Interviewer: What is the target, and where is its site?

Designer: It is a type I restriction endonuclease from Mycobacterium timonense, possibly just one domain. The site combines an exposed strand edge, a helix face and the hydrophobic surface beside them.

Interviewer: The target sequence is: LTGPQIAPGVEDGRRSWDDIVLPDRMLAKMRELNPHVPGEYLDQARAAIIQPQSQDAIAENYRIHKILVEGYRGISYIDADGIEQNPTIRLVSHRPEDNEFLAVQQVTVRTTEHQRRFDVVLYLNGMPVA

The 85-residue starting minibinder is: GIVELTLEELKAFSDDLFENVEELAKRVLEEDGEDWEDWRIRIEFLSELRLGDGVYLDQFALYLDNPETGERFIILIAALDTEDQ

Modelled complex:
Amino acid sequence: LTGPQIAPGVEDGRRSWDDIVLPDRMLAKMRELNPHVPGEYLDQARAAIIQPQSQDAIAENYRIHKILVEGYRGISYIDADGIEQNPTIRLVSHRPEDNEFLAVQQVTVRTTEHQRRFDVVLYLNGMPVA
Amino acid sequence: GIVELTLEELKAFSDDLFENVEELAKRVLEEDGEDWEDWRIRIEFLSELRLGDGVYLDQFALYLDNPETGERFIILIAALDTEDQ
Repeated sequence: LTGPQIAPGVEDGRRSWDDIVLPDRMLAKMRELNPHVPGEYLDQARAAIIQPQSQDAIAENYRIHKILVEGYRGISYIDADGIEQNPTIRLVSHRPEDNEFLAVQQVTVRTTEHQRRFDVVLYLNGMPVA
Repeated sequence: GIVELTLEELKAFSDDLFENVEELAKRVLEEDGEDWEDWRIRIEFLSELRLGDGVYLDQFALYLDNPETGERFIILIAALDTEDQ
């Protein structure tokens, strides 16, 4: 455990994929792509997607990839008409120009094994992909 | 800084990255205090994400292995690919 780091989330002790996600941009795109889903459930989906399921980086990449391809299917609720809803939450648009690609420079991520510095991290809709 | 990329800019970025993948590996290793000549570099395709209109985002893992110590670094990289078939 060390002193302050430059990255905003380092002081909170996070050292995983969820430390470099841009969650506000992720949620904004989720709202755009799933206008029929109430926001509280999109918040829940975002939290579930961000939560690491493995310490294996390749396994996490595969998990996220499957969600990007197929959508997220962990949300179920009863709507105002009393009908059960099980929406598939889309994270990526099928129109390439509707997705947000960001290059973010000088990202520092610290793990128990290594501190990693990235000159550039590429994001798709707030999710790091490279 | 944060820079939003158009599809053309993303393509140029990924092409530049792939033209310089060996230098990327060297820089990563040197920043960690390692001698890059002691490491083997290998690229493996991981996945392909279809973005529509014949546009794909391909992901690769760049594996950096030290055969003497058994240590490994993994760098995720991406390339924008367009289908013209």

How do they meet?

Designer: Binder G1, V3 and L5 form backbone hydrogen bonds with target Q105, A103 and F101, while the binder's helix and sheet supply side-chain packing. All structures and binding changes here are computed predictions, not measurements. Each mutant is compared with the baseline, the best design so far.

Interviewer: Would E4R/Q59R/L76F help or hurt the interaction?

Designer: It is predicted to help, and becomes the baseline. Binder R4 replaces repulsion from target E100 with a salt bridge, though it approaches target R25. Binder R59 preserves hydrogen bonds to target N61 and V129, and F76 packs against target A57, I58 and N61, where leucine made little contact. No edit earns the credit alone.

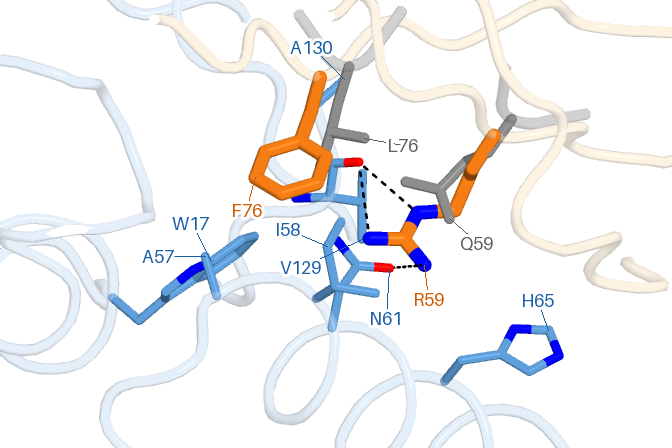
L76F and Q59R near target I58, N61 and V129, with old side chains gray, new ones orange and target residues blue. Dashes in these pictures mark polar contacts in a single prediction; a bond that most other predictions lack is treated as absent in the text.

Interviewer: With L49F/L51F, would binding remain the same?

Designer: No, predicted binding falls sharply. These leucines rest against target L68, V69, P96 and F101. Rings may be too bulky there, but the mutant has no reliable pose to inspect.

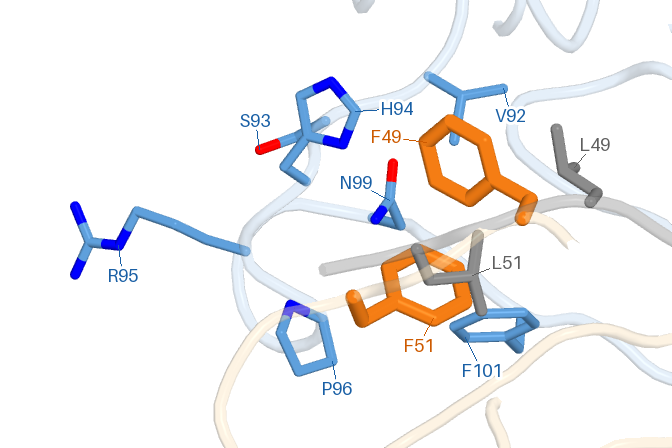
L49F and L51F near target V92, P96 and F101.

Interviewer: Is D53Y/E71W likely to strengthen binding?

Designer: No, it is expected to weaken it. In a binder loop, Y53 removes a like charge near target E97 and lies against R95 and P96, while binder W71 makes no lasting contact. The contacts don't explain the decline.

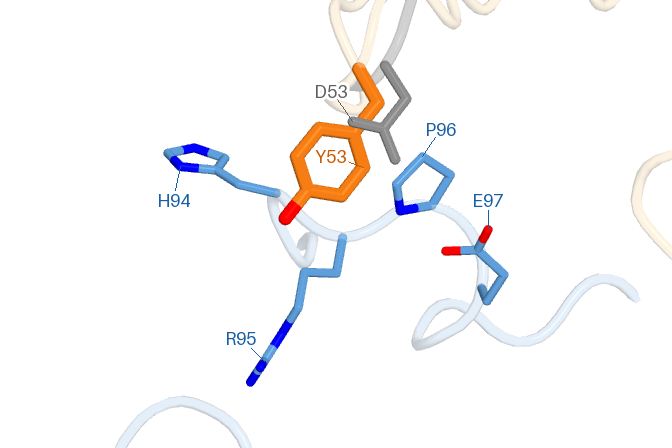
D53Y beside target R95, P96 and E97.

Interviewer: Would V3W/V55M/R72F help or hurt?

Designer: Hurt, by the prediction. Binder W3 keeps its backbone bond to target A103, and binder M55 still meets target P96. Binder position 72 loses its packing against target V10 and the pose shifts, but the cause is not isolated.

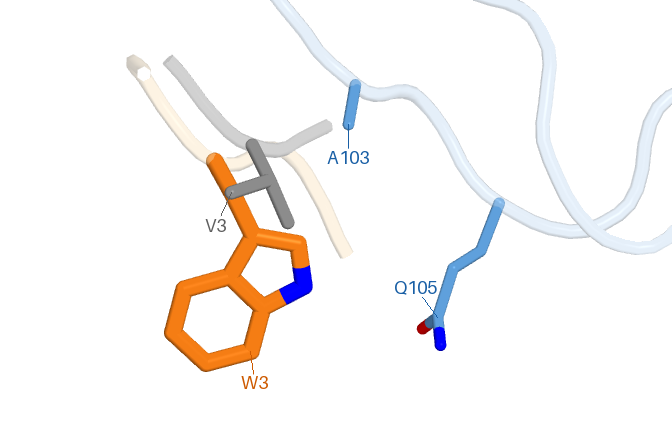
V3W beside target A103 and Q105.

Interviewer: If E31D/L49E were the only difference, would binding hold steady?

Designer: No, modelled binding drops steeply, with no dependable pose. Binder E31 has no stable contact to lose, so the likelier cause is putting a charge against hydrophobic target L68 and V69.

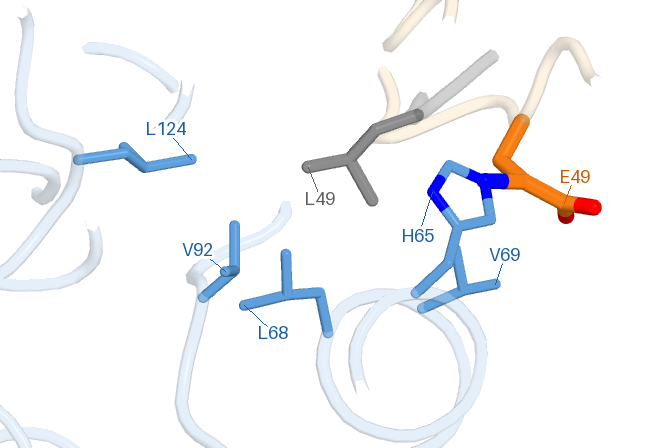
L49E near target L68, V69 and L124.

Interviewer: Is R4I/I74G/F76R likely to strengthen binding?

Designer: No, predicted binding weakens. Binder I4 cannot form the salt bridge to target E100, G74 has no side chain, and R76 leaves the target helix for A130. The binder shifts, losing hydrogen bonds to target H65 and N61.

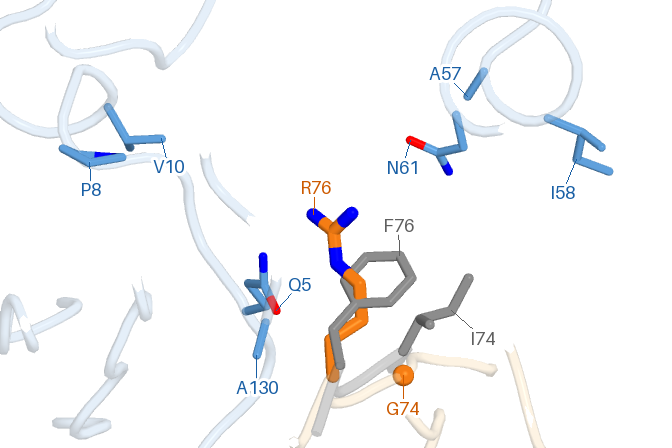
F76R and I74G near target P8, I58 and A130.

Interviewer: Would R4V/F76Y help or hurt?

Designer: It is predicted to hurt. The salt bridge goes again, and binder Y76 also trades the target helix for A130. That patch may disfavor a polar tip, though both mutants also remove binder R4.

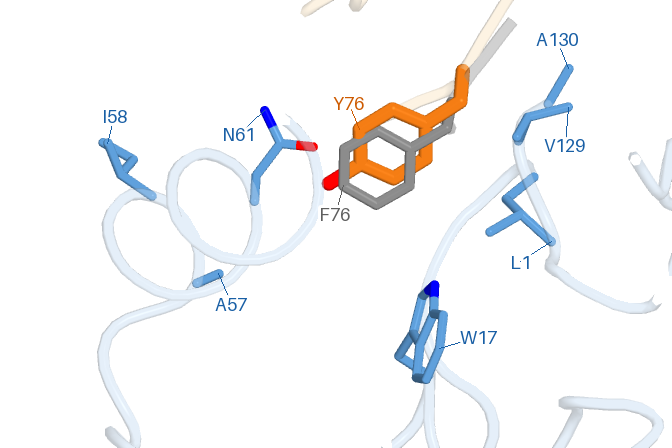
F76Y near target I58, N61 and A130.

Interviewer: Would A61W/R72W leave binding the same?

Designer: No, computed binding decreases. Neither tryptophan on the binder's sheet finds a steady partner, and in the shifted pose binder F76 loses target I58. Added bulk does not guarantee added packing.

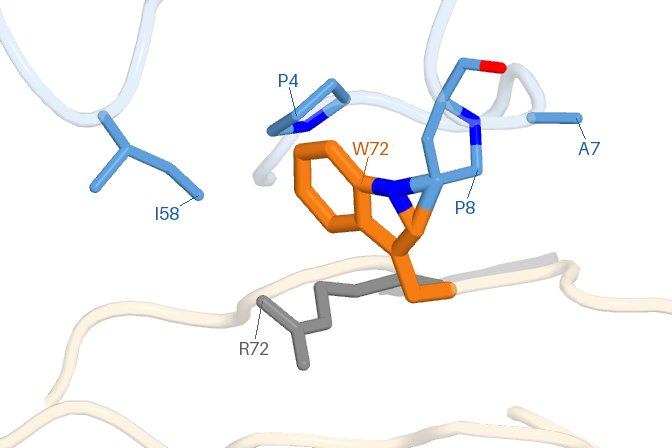
R72W near target P4, A7 and P8, with the old binder laid onto the new pose.

Interviewer: Is D32Y/L49I/I74V likely to strengthen binding?

Designer: No, it is predicted to be about neutral, so the baseline stays. Binder I49 keeps target L68 and exchanges V69 for V92 and L124, suggesting another aliphatic residue fits. Binder Y32 and V74 make no lasting contact, and F76 loses target I58.

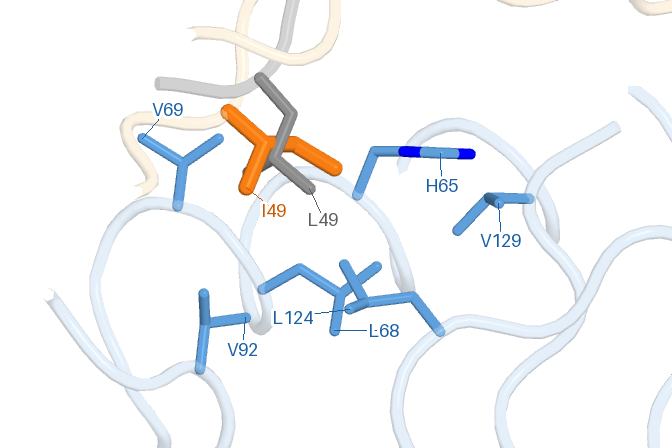
L49I among target L68, V69, V92 and L124.

Interviewer: Would L10M/D32N help or hurt?

Designer: Neither, really, in the prediction, and neither edit is kept. On the binder's helix, M10 covers target F101 and L122 as the similarly hydrophobic leucine does. Binder position 32 gives up only a faint touch on target R117.

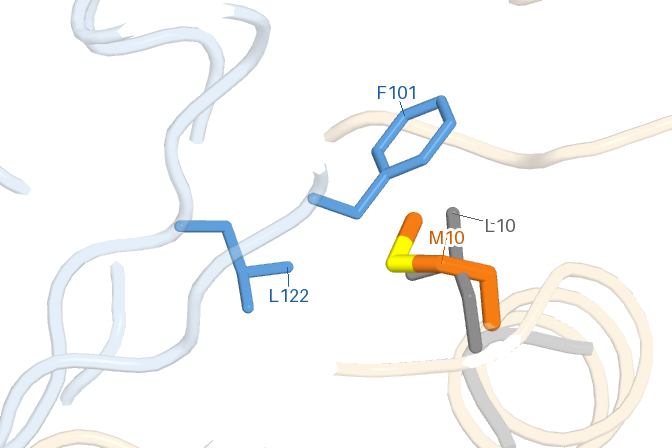
L10M beside target F101 and L122.

Interviewer: With S14T/E31D/E48R, would binding remain the same?

Designer: No, predicted binding increases, making this the baseline. Binder T14, D31 and R48 only graze target L122, R117 and H65, respectively. The pose shifts, taking binder L51 and D53 off target P96, so the contacts leave the gain unexplained.

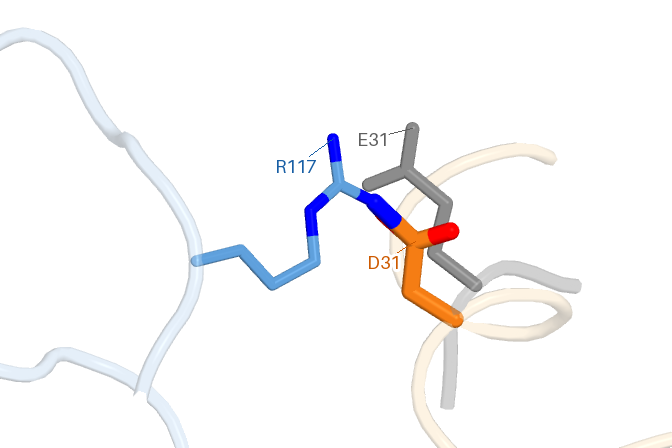
E31D near target R117, with the old binder laid onto the new pose.

Interviewer: Is L5M/R48E/V55D likely to strengthen binding?

Designer: No, it is expected to weaken it greatly. Binder M5 retains leucine's contacts, and E48 still brushes target H65. Binder D55 largely withdraws from target P96, and binder R59 stops packing against target V129. A carboxylate probably suits the proline ring poorly, though reversing E48R may contribute.

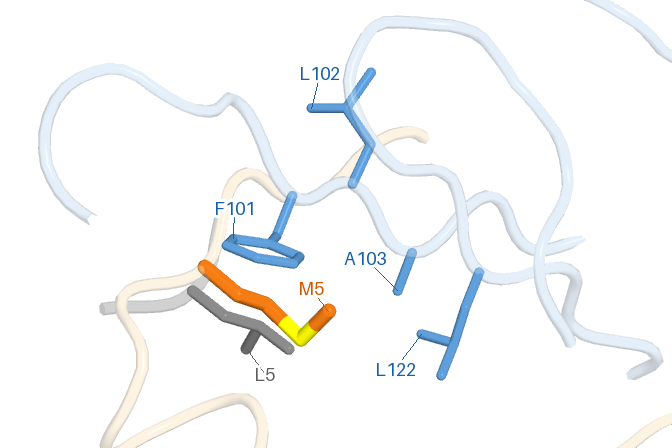
L5M beside target F101 and A103.

Interviewer: Would L46F/I74V help or hurt?

Designer: Help, the prediction says, and both edits carry forward. Binder F46 reaches target N61 and Y62, plausibly offering that helix a broader surface, while the smaller V74 eases off target I58. As the pose shifts, binder L51 and D53 regain target P96, though binder F76 loses target A57.

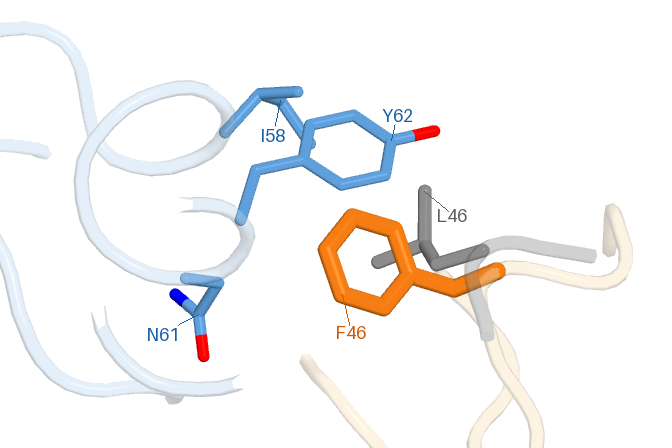
L46F beside target I58, N61 and Y62.

Interviewer: If F73I/F76N were the only difference, would binding stay the same?

Designer: No, modelled binding falls sharply. Binder N76 hydrogen-bonds to target N61 but gives up the ring's packing on I58 and N61, and binder L51 and D53 leave target P96. Binder position 73 has no stable contact either way, which points to the lost F76 ring, although an effect on folding is possible.

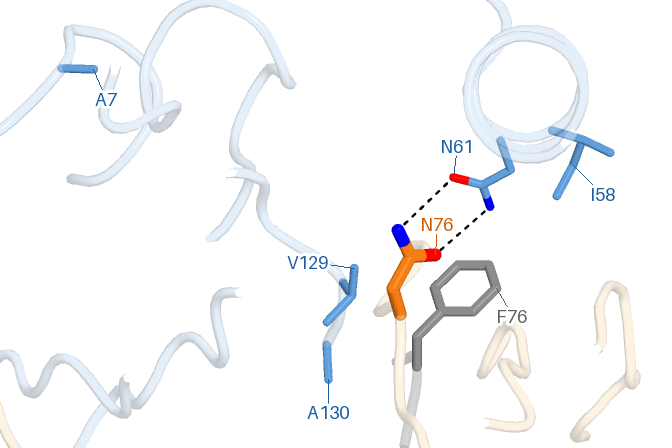
F76N near target I58 and N61.

Interviewer: Is L17I/R50P likely to strengthen binding?

Designer: Yes, predicted binding improves, and this becomes the baseline. Binder I17 has no steady partner, P50 only skims target V69 and V92, and binder Y63 loses target I58. Proline might restrain the backbone between binder L49 and L51, but the contacts give no clear reason.

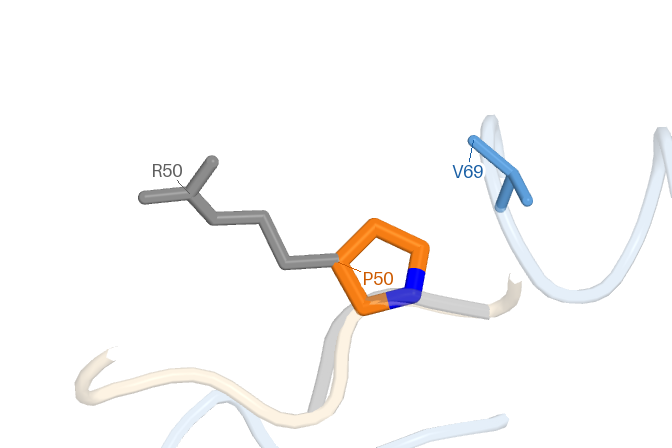
R50P near target V69.

Interviewer: Would E9Q/D32Y help or hurt?

Designer: Neither, really, as predicted, so the baseline stands. On the binder's helix, position 9 still lacks a lasting contact, while Y32 gains packing against target V10 without evident benefit.

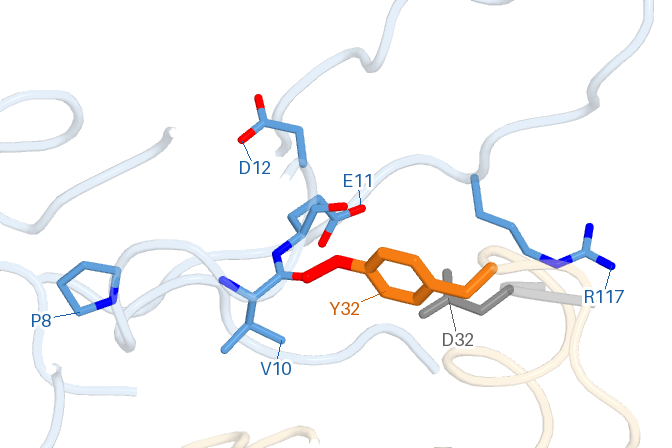
D32Y near target V10 and R117.

Interviewer: Which design is best overall?

Designer: The one carrying E4R/S14T/L17I/E31D/L46F/E48R/R50P/Q59R/I74V/L76F. It is predicted to bind far better than the start, with a confidently modelled interface.

Its sequence is: GIVRLTLEELKAFTDDIFENVEELAKRVLEDDGEDWEDWRIRIEFFSRLPLGDGVYLDRFALYLDNPETGERFVIFIAALDTEDQ

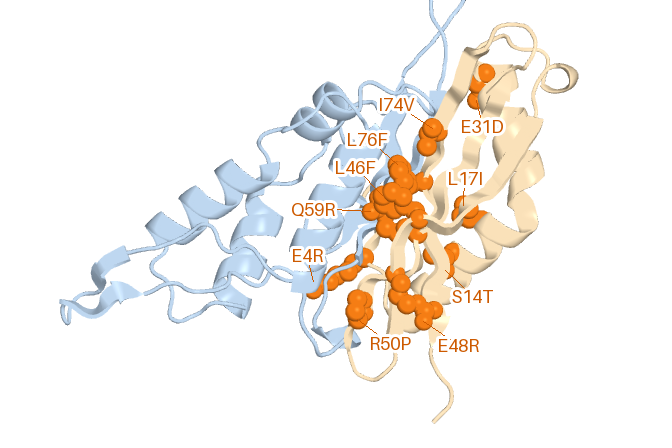
The final complex, with the target pale blue, the binder pale orange and side chains that differ from the start as orange spheres.

Interviewer: What does this target want from a binder?

Designer: The predictions favor backbone pairing of binder positions 1, 3 and 5 with the target's strand edge, backed by hydrophobic packing. Binder I2 covers target L102 and V104, while binder L7 and leucine or methionine at 10 cover target F101. Arginine at binder 4 belongs to a favored combination, although its salt bridge is absent from the final interface.

Against the target helix at I58, N61 and Y62, they favor phenylalanines at binder 46 and 76, with binder R59 hydrogen-bonding to target N61 and the V129 backbone. Binder 49 suits leucine or isoleucine beside target L68, and binder L51 and V55 give target P96 nonpolar partners.

They disfavor acidic residues at binder 49 or 55, paired phenylalanines at 49 and 51, polar replacements for F76, and aromatics in place of R72. Each of these comes from a mutant with several edits, so the preference at any single position remains an inference.